# Side chains at the interface of a minibinder and a UBC core domain

The target is a eukaryotic UBC core domain-containing protein.

Target sequence: MLLIFGPDDTPWDGGTFKLTLQFTEDYPNKPPTVRFVSRMFHPNIYADGSICLDILQNQWSPIYDVAAILTSIQSLLCDPNPNSPANSEAARMFSENKREYNRRVREIVEQSWTAD

Starting minibinder: SRARYRVTLEYRSPRGSTERSTEFEGTVDEALDVFVRAFRRLYRESRRRGPFRNIAEQVVGAPDGLLLSARFRLLRTGETFILRLYRLR

Structure prediction before any mutation:
């Protein structure tokens, strides 16, 4: 279990999001499986917590380590990729109603604080 | 698997600094929950006191066992709280 913290000066600020990484025998030639356990609302994150991110798919390199993966995911939170929509509601809201998108993100941040 | 962990809270002010720590045993998930609860409490307290900045990070491969670090700087007073989680042997 690992954590991603929402970056300061973003609507994700204060969020604490839990992830799982599962490594196979093919690592580091293939990426680990990465999935959010925490509930997320983001254009590139599926409802089951899986992540649409190029370095976890066709742009993986064996030189990437866990720190590189976490950094890329944190960057994805702040800079959604319009070409890989995994959540169509979030993607539409991000492009068409940023104010409401940010409000929904703030709700997700508060939900990430659930102790149990 | 179970391990030994340490959570520290450092407080810095113009008058000086103090640090408190607690050690416990548990799973990594239990240790993360301890850290998250303390983080959430500090975040709410900092927000109540006025404008603040926070920076938190997960650390990979630290030789001293550091896993998580969060810093809260209160802009009005210059006070700083630093929360850390260590995995001990």

Every structure and binding effect described here is predicted by computation rather than measured.

## Helix 1 and strand 3

Problem: Ala56, on the binder's strand 3, rests against the target's Phe5. What does A56F do to the starting design?

Solution: The mutant ranks far lower and is dropped. It has no reliably modelled pose, so contacts cannot explain the loss; the ring may fit poorly in these surroundings.

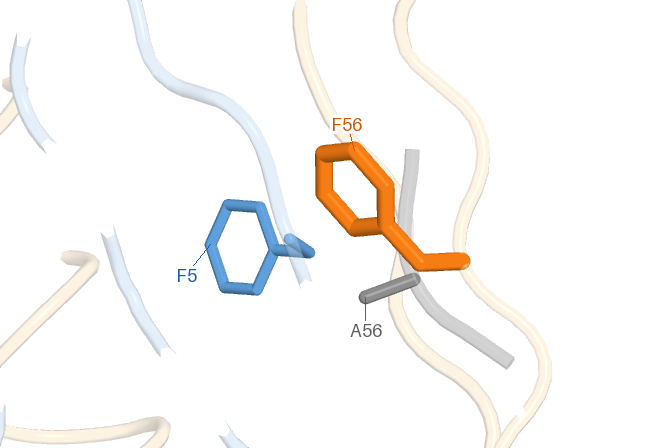
A56F beside target Phe5, with the old side chain gray, the new one orange and target residues blue. Only one of the repeated predictions is pictured each time, with dashes for its possible hydrogen bonds; the text counts only contacts that most of the models share.

Problem: On binder helix 1, Tyr43 hydrogen-bonds to target Asp13 and lies against Asp13, Gly14 and Trp113. How does Y43R fare?

Solution: It is predicted to bind more weakly, and tyrosine stays. No dependable complex emerges, but a positive charge near Asp13 apparently cannot replace the ring and its hydroxyl.

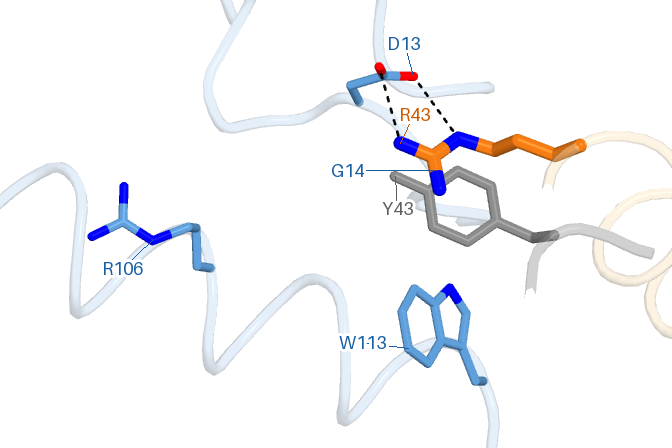
Y43R with target Asp13, Gly14, Arg106 and Trp113.

Problem: Binder Val36, also on helix 1, touches Leu3 and Thr16 on the target's strands. What follows when V36I adds a carbon?

Solution: Binding is predicted to improve, and this mutant becomes the running best. Ile36 keeps those contacts and reaches target Trp113, probably filling the hydrophobic space more fully. Elsewhere, binder Gln58 and Val60 meet target Leu70 and Val66 respectively, while binder Arg40 loses its hydrogen bond to the Trp113 backbone.

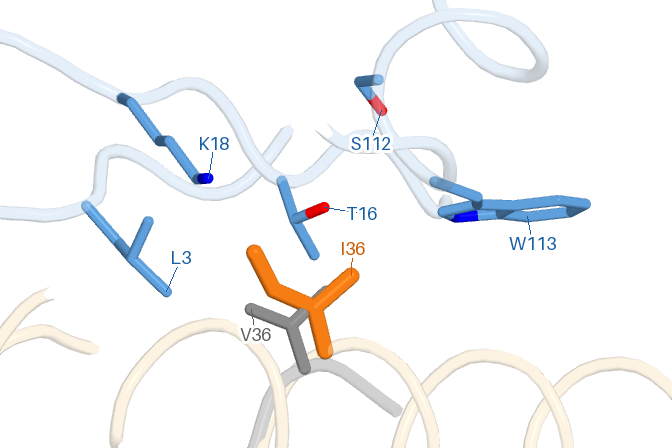
V36I among target Leu3, Thr16 and Trp113.

Problem: Binder Gln58, on strand 3, contacts target Leu2 and Leu70 and hydrogen-bonds to the backbone of Leu3. Where does Q58Y rank?

Solution: Far below the running best, so it is discarded. Tyrosine keeps the backbone bond and binder Arg40 gains hydrogen bonds, but binder Ile36, Val60 and Leu68 each lose some packing. The bulky ring may shift how the binder sits.

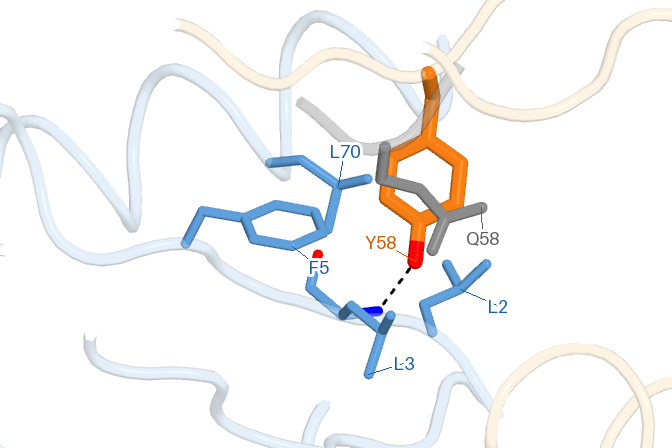
Q58Y with target Leu2, Leu3, Phe5 and Leu70.

Problem: Phe35 on binder helix 1 leans on target Phe5. What happens when F35M trades its ring for a flexible chain?

Solution: The mutant is predicted to bind worse, and Phe35 remains. Methionine makes no lasting contact with the target, suggesting that the ring's shape matters as well as its hydrophobicity.

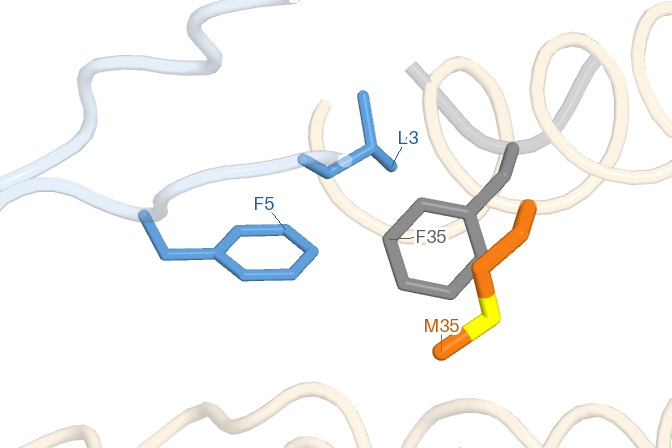
F35M near target Leu3 and Phe5.

Problem: Binder Val28, on helix 1, only grazes target Met1. What is the effect of V28T?

Solution: The rank is about the same, and the change is not kept. Threonine is similar in size and just as loosely engaged, so this position probably contributes little.

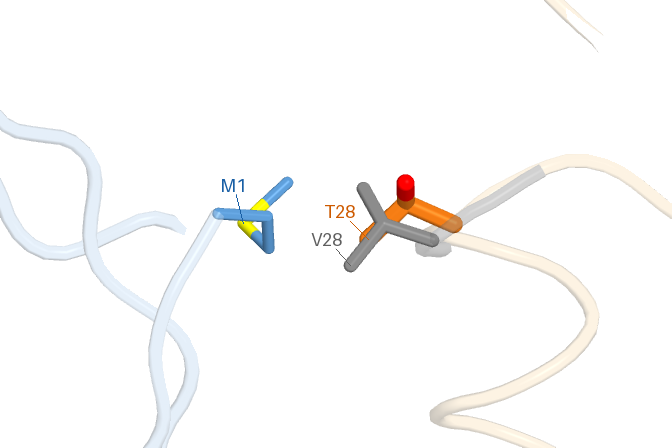
V28T beside target Met1.

Problem: Y43I puts a branched hydrocarbon where binder Tyr43 meets target Asp13, Gly14 and Trp113. How does it compare?

Solution: It is far inferior by the score and is set aside. Its placement on the target is uncertain. Like arginine, isoleucine lacks the flat ring tipped with a hydroxyl that this site seems to prefer.

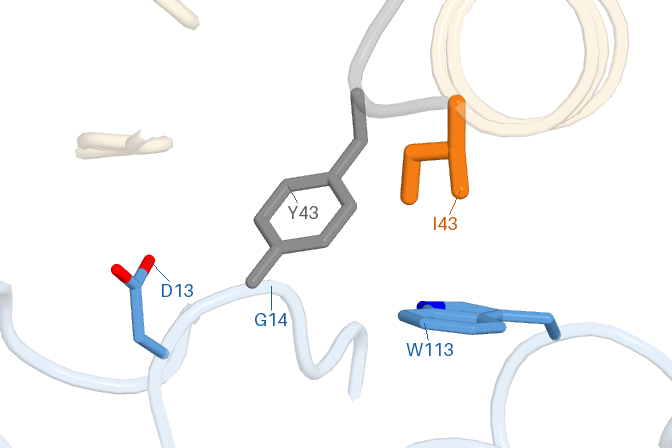
Y43I with target Asp13, Gly14 and Trp113.

Problem: Binder Ile36 sits against target Leu3, Thr16 and Trp113, while Glu57 on strand 3 hardly reaches target Phe5. What comes of I36E/E57Y?

Solution: The pair is predicted to impair binding severely, and neither change is kept. There is no trustworthy pose to inspect. A charge in hydrophobic surroundings is a plausible cause, but this mutant cannot separate the two changes.

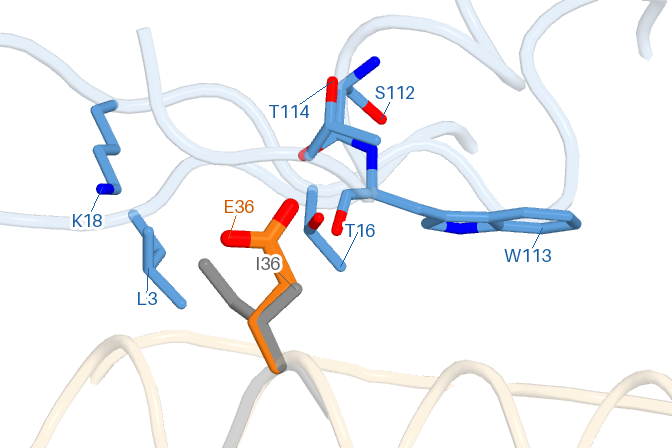
I36E laid onto the earlier design's pose, with target Leu3, Thr16, Lys18 and Trp113.

## Around the target's Leu3 and Lys18

Problem: Q58T shortens the binder side chain that touches target Leu2 and Leu70 and bonds to the Leu3 backbone. What is the result?

Solution: The mutant is predicted to bind much more tightly, so Q58T joins V36I in the running best. Threonine retains the backbone bond and the Leu70 contact, and its compactness may let the surfaces settle together. Binder Asp29 gains a salt bridge to target Lys18 and binder Arg44 meets target Trp113, although binder Asn54 loses its hydrogen bond to target Asp13.

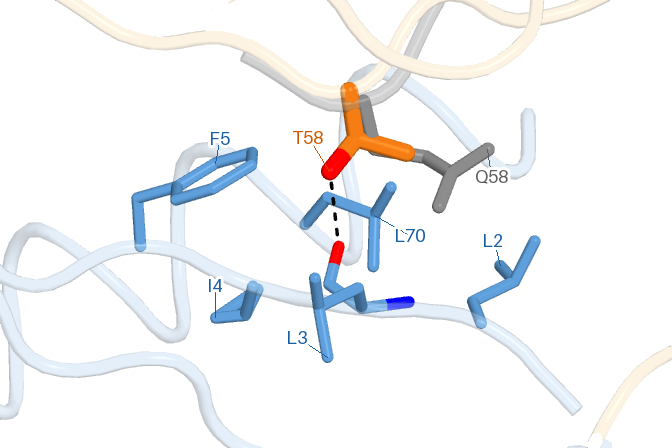
Q58T with target Leu2, Leu3 and Leu70.

Problem: Asp33, on binder helix 1, forms a salt bridge with target Lys18. How does D33P do?

Solution: It ranks lower, and Asp33 stays. Proline has no consistent target contact, binder Asp29 loses its hold on target Met1 and Lys18, and binder Arg47 comes near the like-charged target Arg106. The lost charge pairing and proline's tendency to distort helices could both contribute.

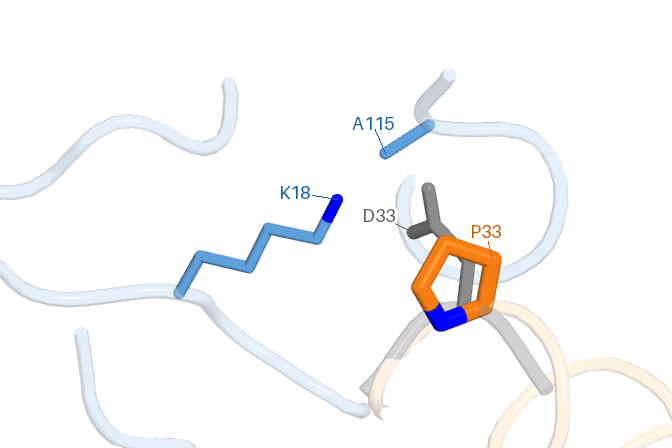
D33P near target Lys18 and Ala115.

Problem: What does I36E do alone, replacing the binder isoleucine that contacts target Leu3, Thr16 and Trp113?

Solution: Predicted binding is much weaker, so Ile36 is retained. Glutamate hydrogen-bonds to Thr16 and pairs with target Lys18, but gives up Leu3 and Trp113, while binder Asp29 loses its own bridge to Lys18. The new polar contacts apparently do not repay the lost packing and the cost of stripping water from a charge.

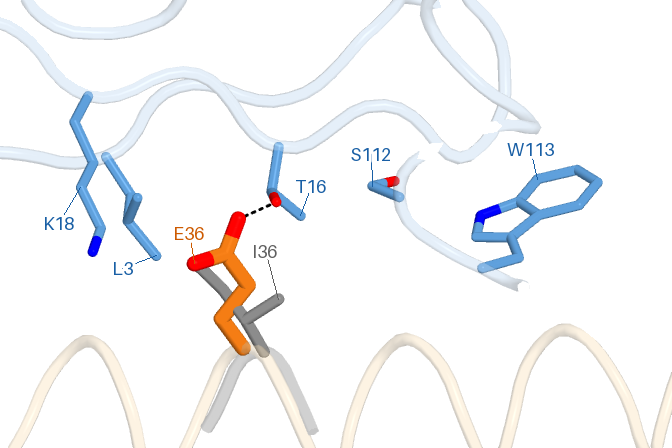
I36E among target Leu3, Thr16, Lys18 and Trp113.

## The target's Phe5 and its surroundings

Problem: On binder strand 3, Asn54 now only brushes target Asp8, Asp13 and Gly14, and Ala56 touches target Phe5. How does N54T/A56Y fare?

Solution: It is superior by the score, and both changes enter the running best. Tyr56 lies against Phe5 and hydrogen-bonds to Asp13, whereas Thr54 makes little contact. Binder Ala70 also reaches Phe5, and binder Arg53 loses its salt bridge to Asp8. The hydroxyl may explain the contrast with A56F, but positions 36, 54 and 58 also differ, so tyrosine alone cannot be credited.

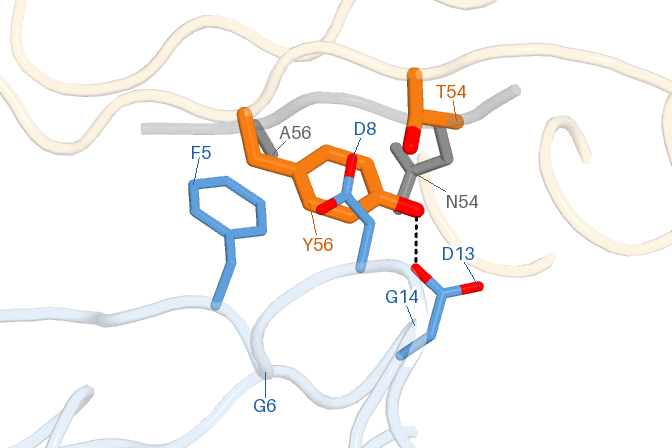
N54T/A56Y with target Phe5, Asp8, Asp13 and Gly14.

Problem: Binder Thr58 bonds to the backbone of target Leu3 and touches Leu70. What follows from T58I?

Solution: This mutant is predicted to bind far worse, and threonine stays. Isoleucine contacts target Ile4, Phe5 and Leu70, but the hydrogen bond disappears, as does binder Ala70's contact with Phe5. Covering a backbone polar group without giving it a partner is probably costly.

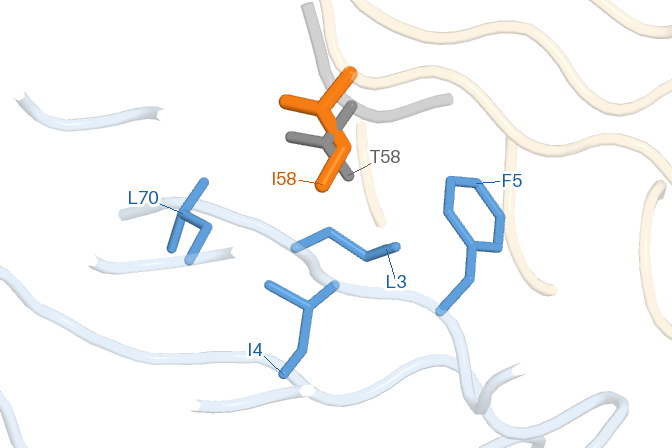
T58I with target Leu3, Ile4, Phe5 and Leu70.

Problem: Asp29 on binder helix 1 touches target Met1 and pairs with Lys18, while binder Glu57 skims target Phe5. Where does D29G/E57L land?

Solution: About level with the running best, which stands. Gly29 and Leu57 scarcely touch the target. The Asp29 salt bridge may be dispensable, unless the two changes offset each other.

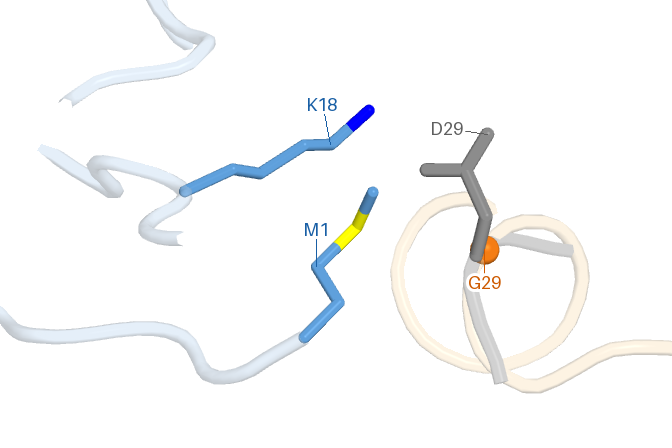
D29G near target Met1 and Lys18.

Problem: E57K reverses the charge of binder Glu57, which has only glancing contact with target Phe5. What does that do?

Solution: Predicted binding is essentially unchanged, and Glu57 is kept. Lysine is equally peripheral, probably because side chains alternate along a strand and this one points away from the face that positions 56 and 58 present.

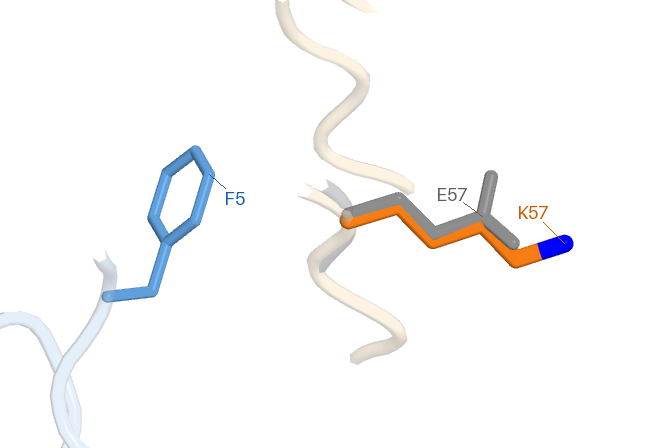
E57K beside target Phe5.

Problem: I36Y places an aromatic ring where binder Ile36 meets target Leu3, Thr16 and Trp113. How does it rank?

Solution: Far lower, leaving the running best as it is. No convincing bound arrangement is found. Tyrosine is probably too large for a space that accommodates valine and isoleucine.

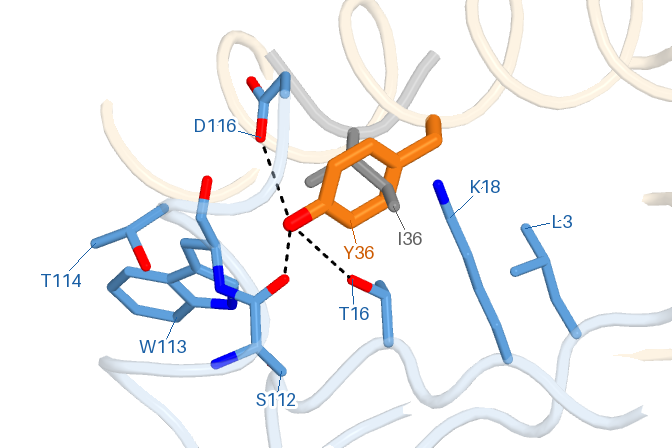
I36Y among target Leu3, Thr16, Lys18 and Trp113.

## The whole interface

The best design overall carries V36I/N54T/A56Y/Q58T. It is predicted to bind much more tightly than the start, with a confidently modelled interface.

Final sequence: SRARYRVTLEYRSPRGSTERSTEFEGTVDEALDVFIRAFRRLYRESRRRGPFRTIYETVVGAPDGLLLSARFRLLRTGETFILRLYRLR

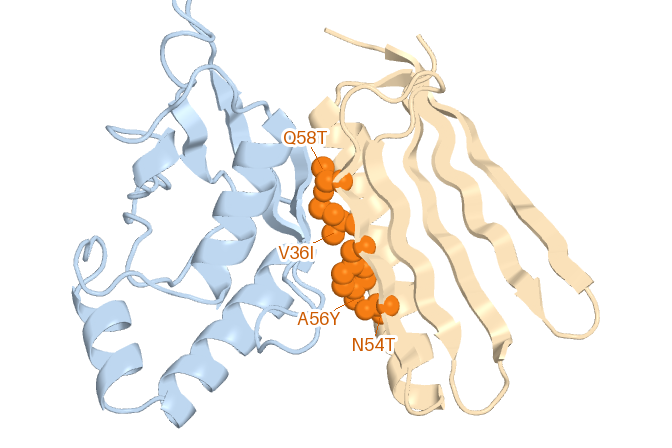
The final complex, with the target pale blue, the binder pale orange and side chains that differ from the start as orange spheres.

The predictions favor a binder that covers the target's Leu3, Phe5, Thr16 and Trp113 with closely fitting hydrophobic side chains. On helix 1, that means a medium-sized branched residue at 36, isoleucine being the best tried, and phenylalanine at 35. Binder Leu32, Phe39 and Leu68 complete this surface in the model, though no mutant tests them.

Around that packing, the predictions favor well-placed polar groups: Tyr43 bonding to target Asp13, Asp33 pairing with target Lys18, and a compact hydrogen-bonding residue, threonine, at 58 facing the target's Leu3 backbone. Tyr56, which reaches both Phe5 and Asp13 of the target, is favored in company with Thr54. Binder positions 28 and 57, and perhaps 29, appear more tolerant.

The predictions argue against a negative charge or a large ring at 36, a bulky or purely hydrophobic residue at 58, proline at 33, methionine at 35, and arginine or isoleucine at 43. Phenylalanine at 56 is also disfavored, at least in the starting design. On this target, a new contact seems most useful when it preserves the central packing and the hydrogen bond to the Leu3 backbone.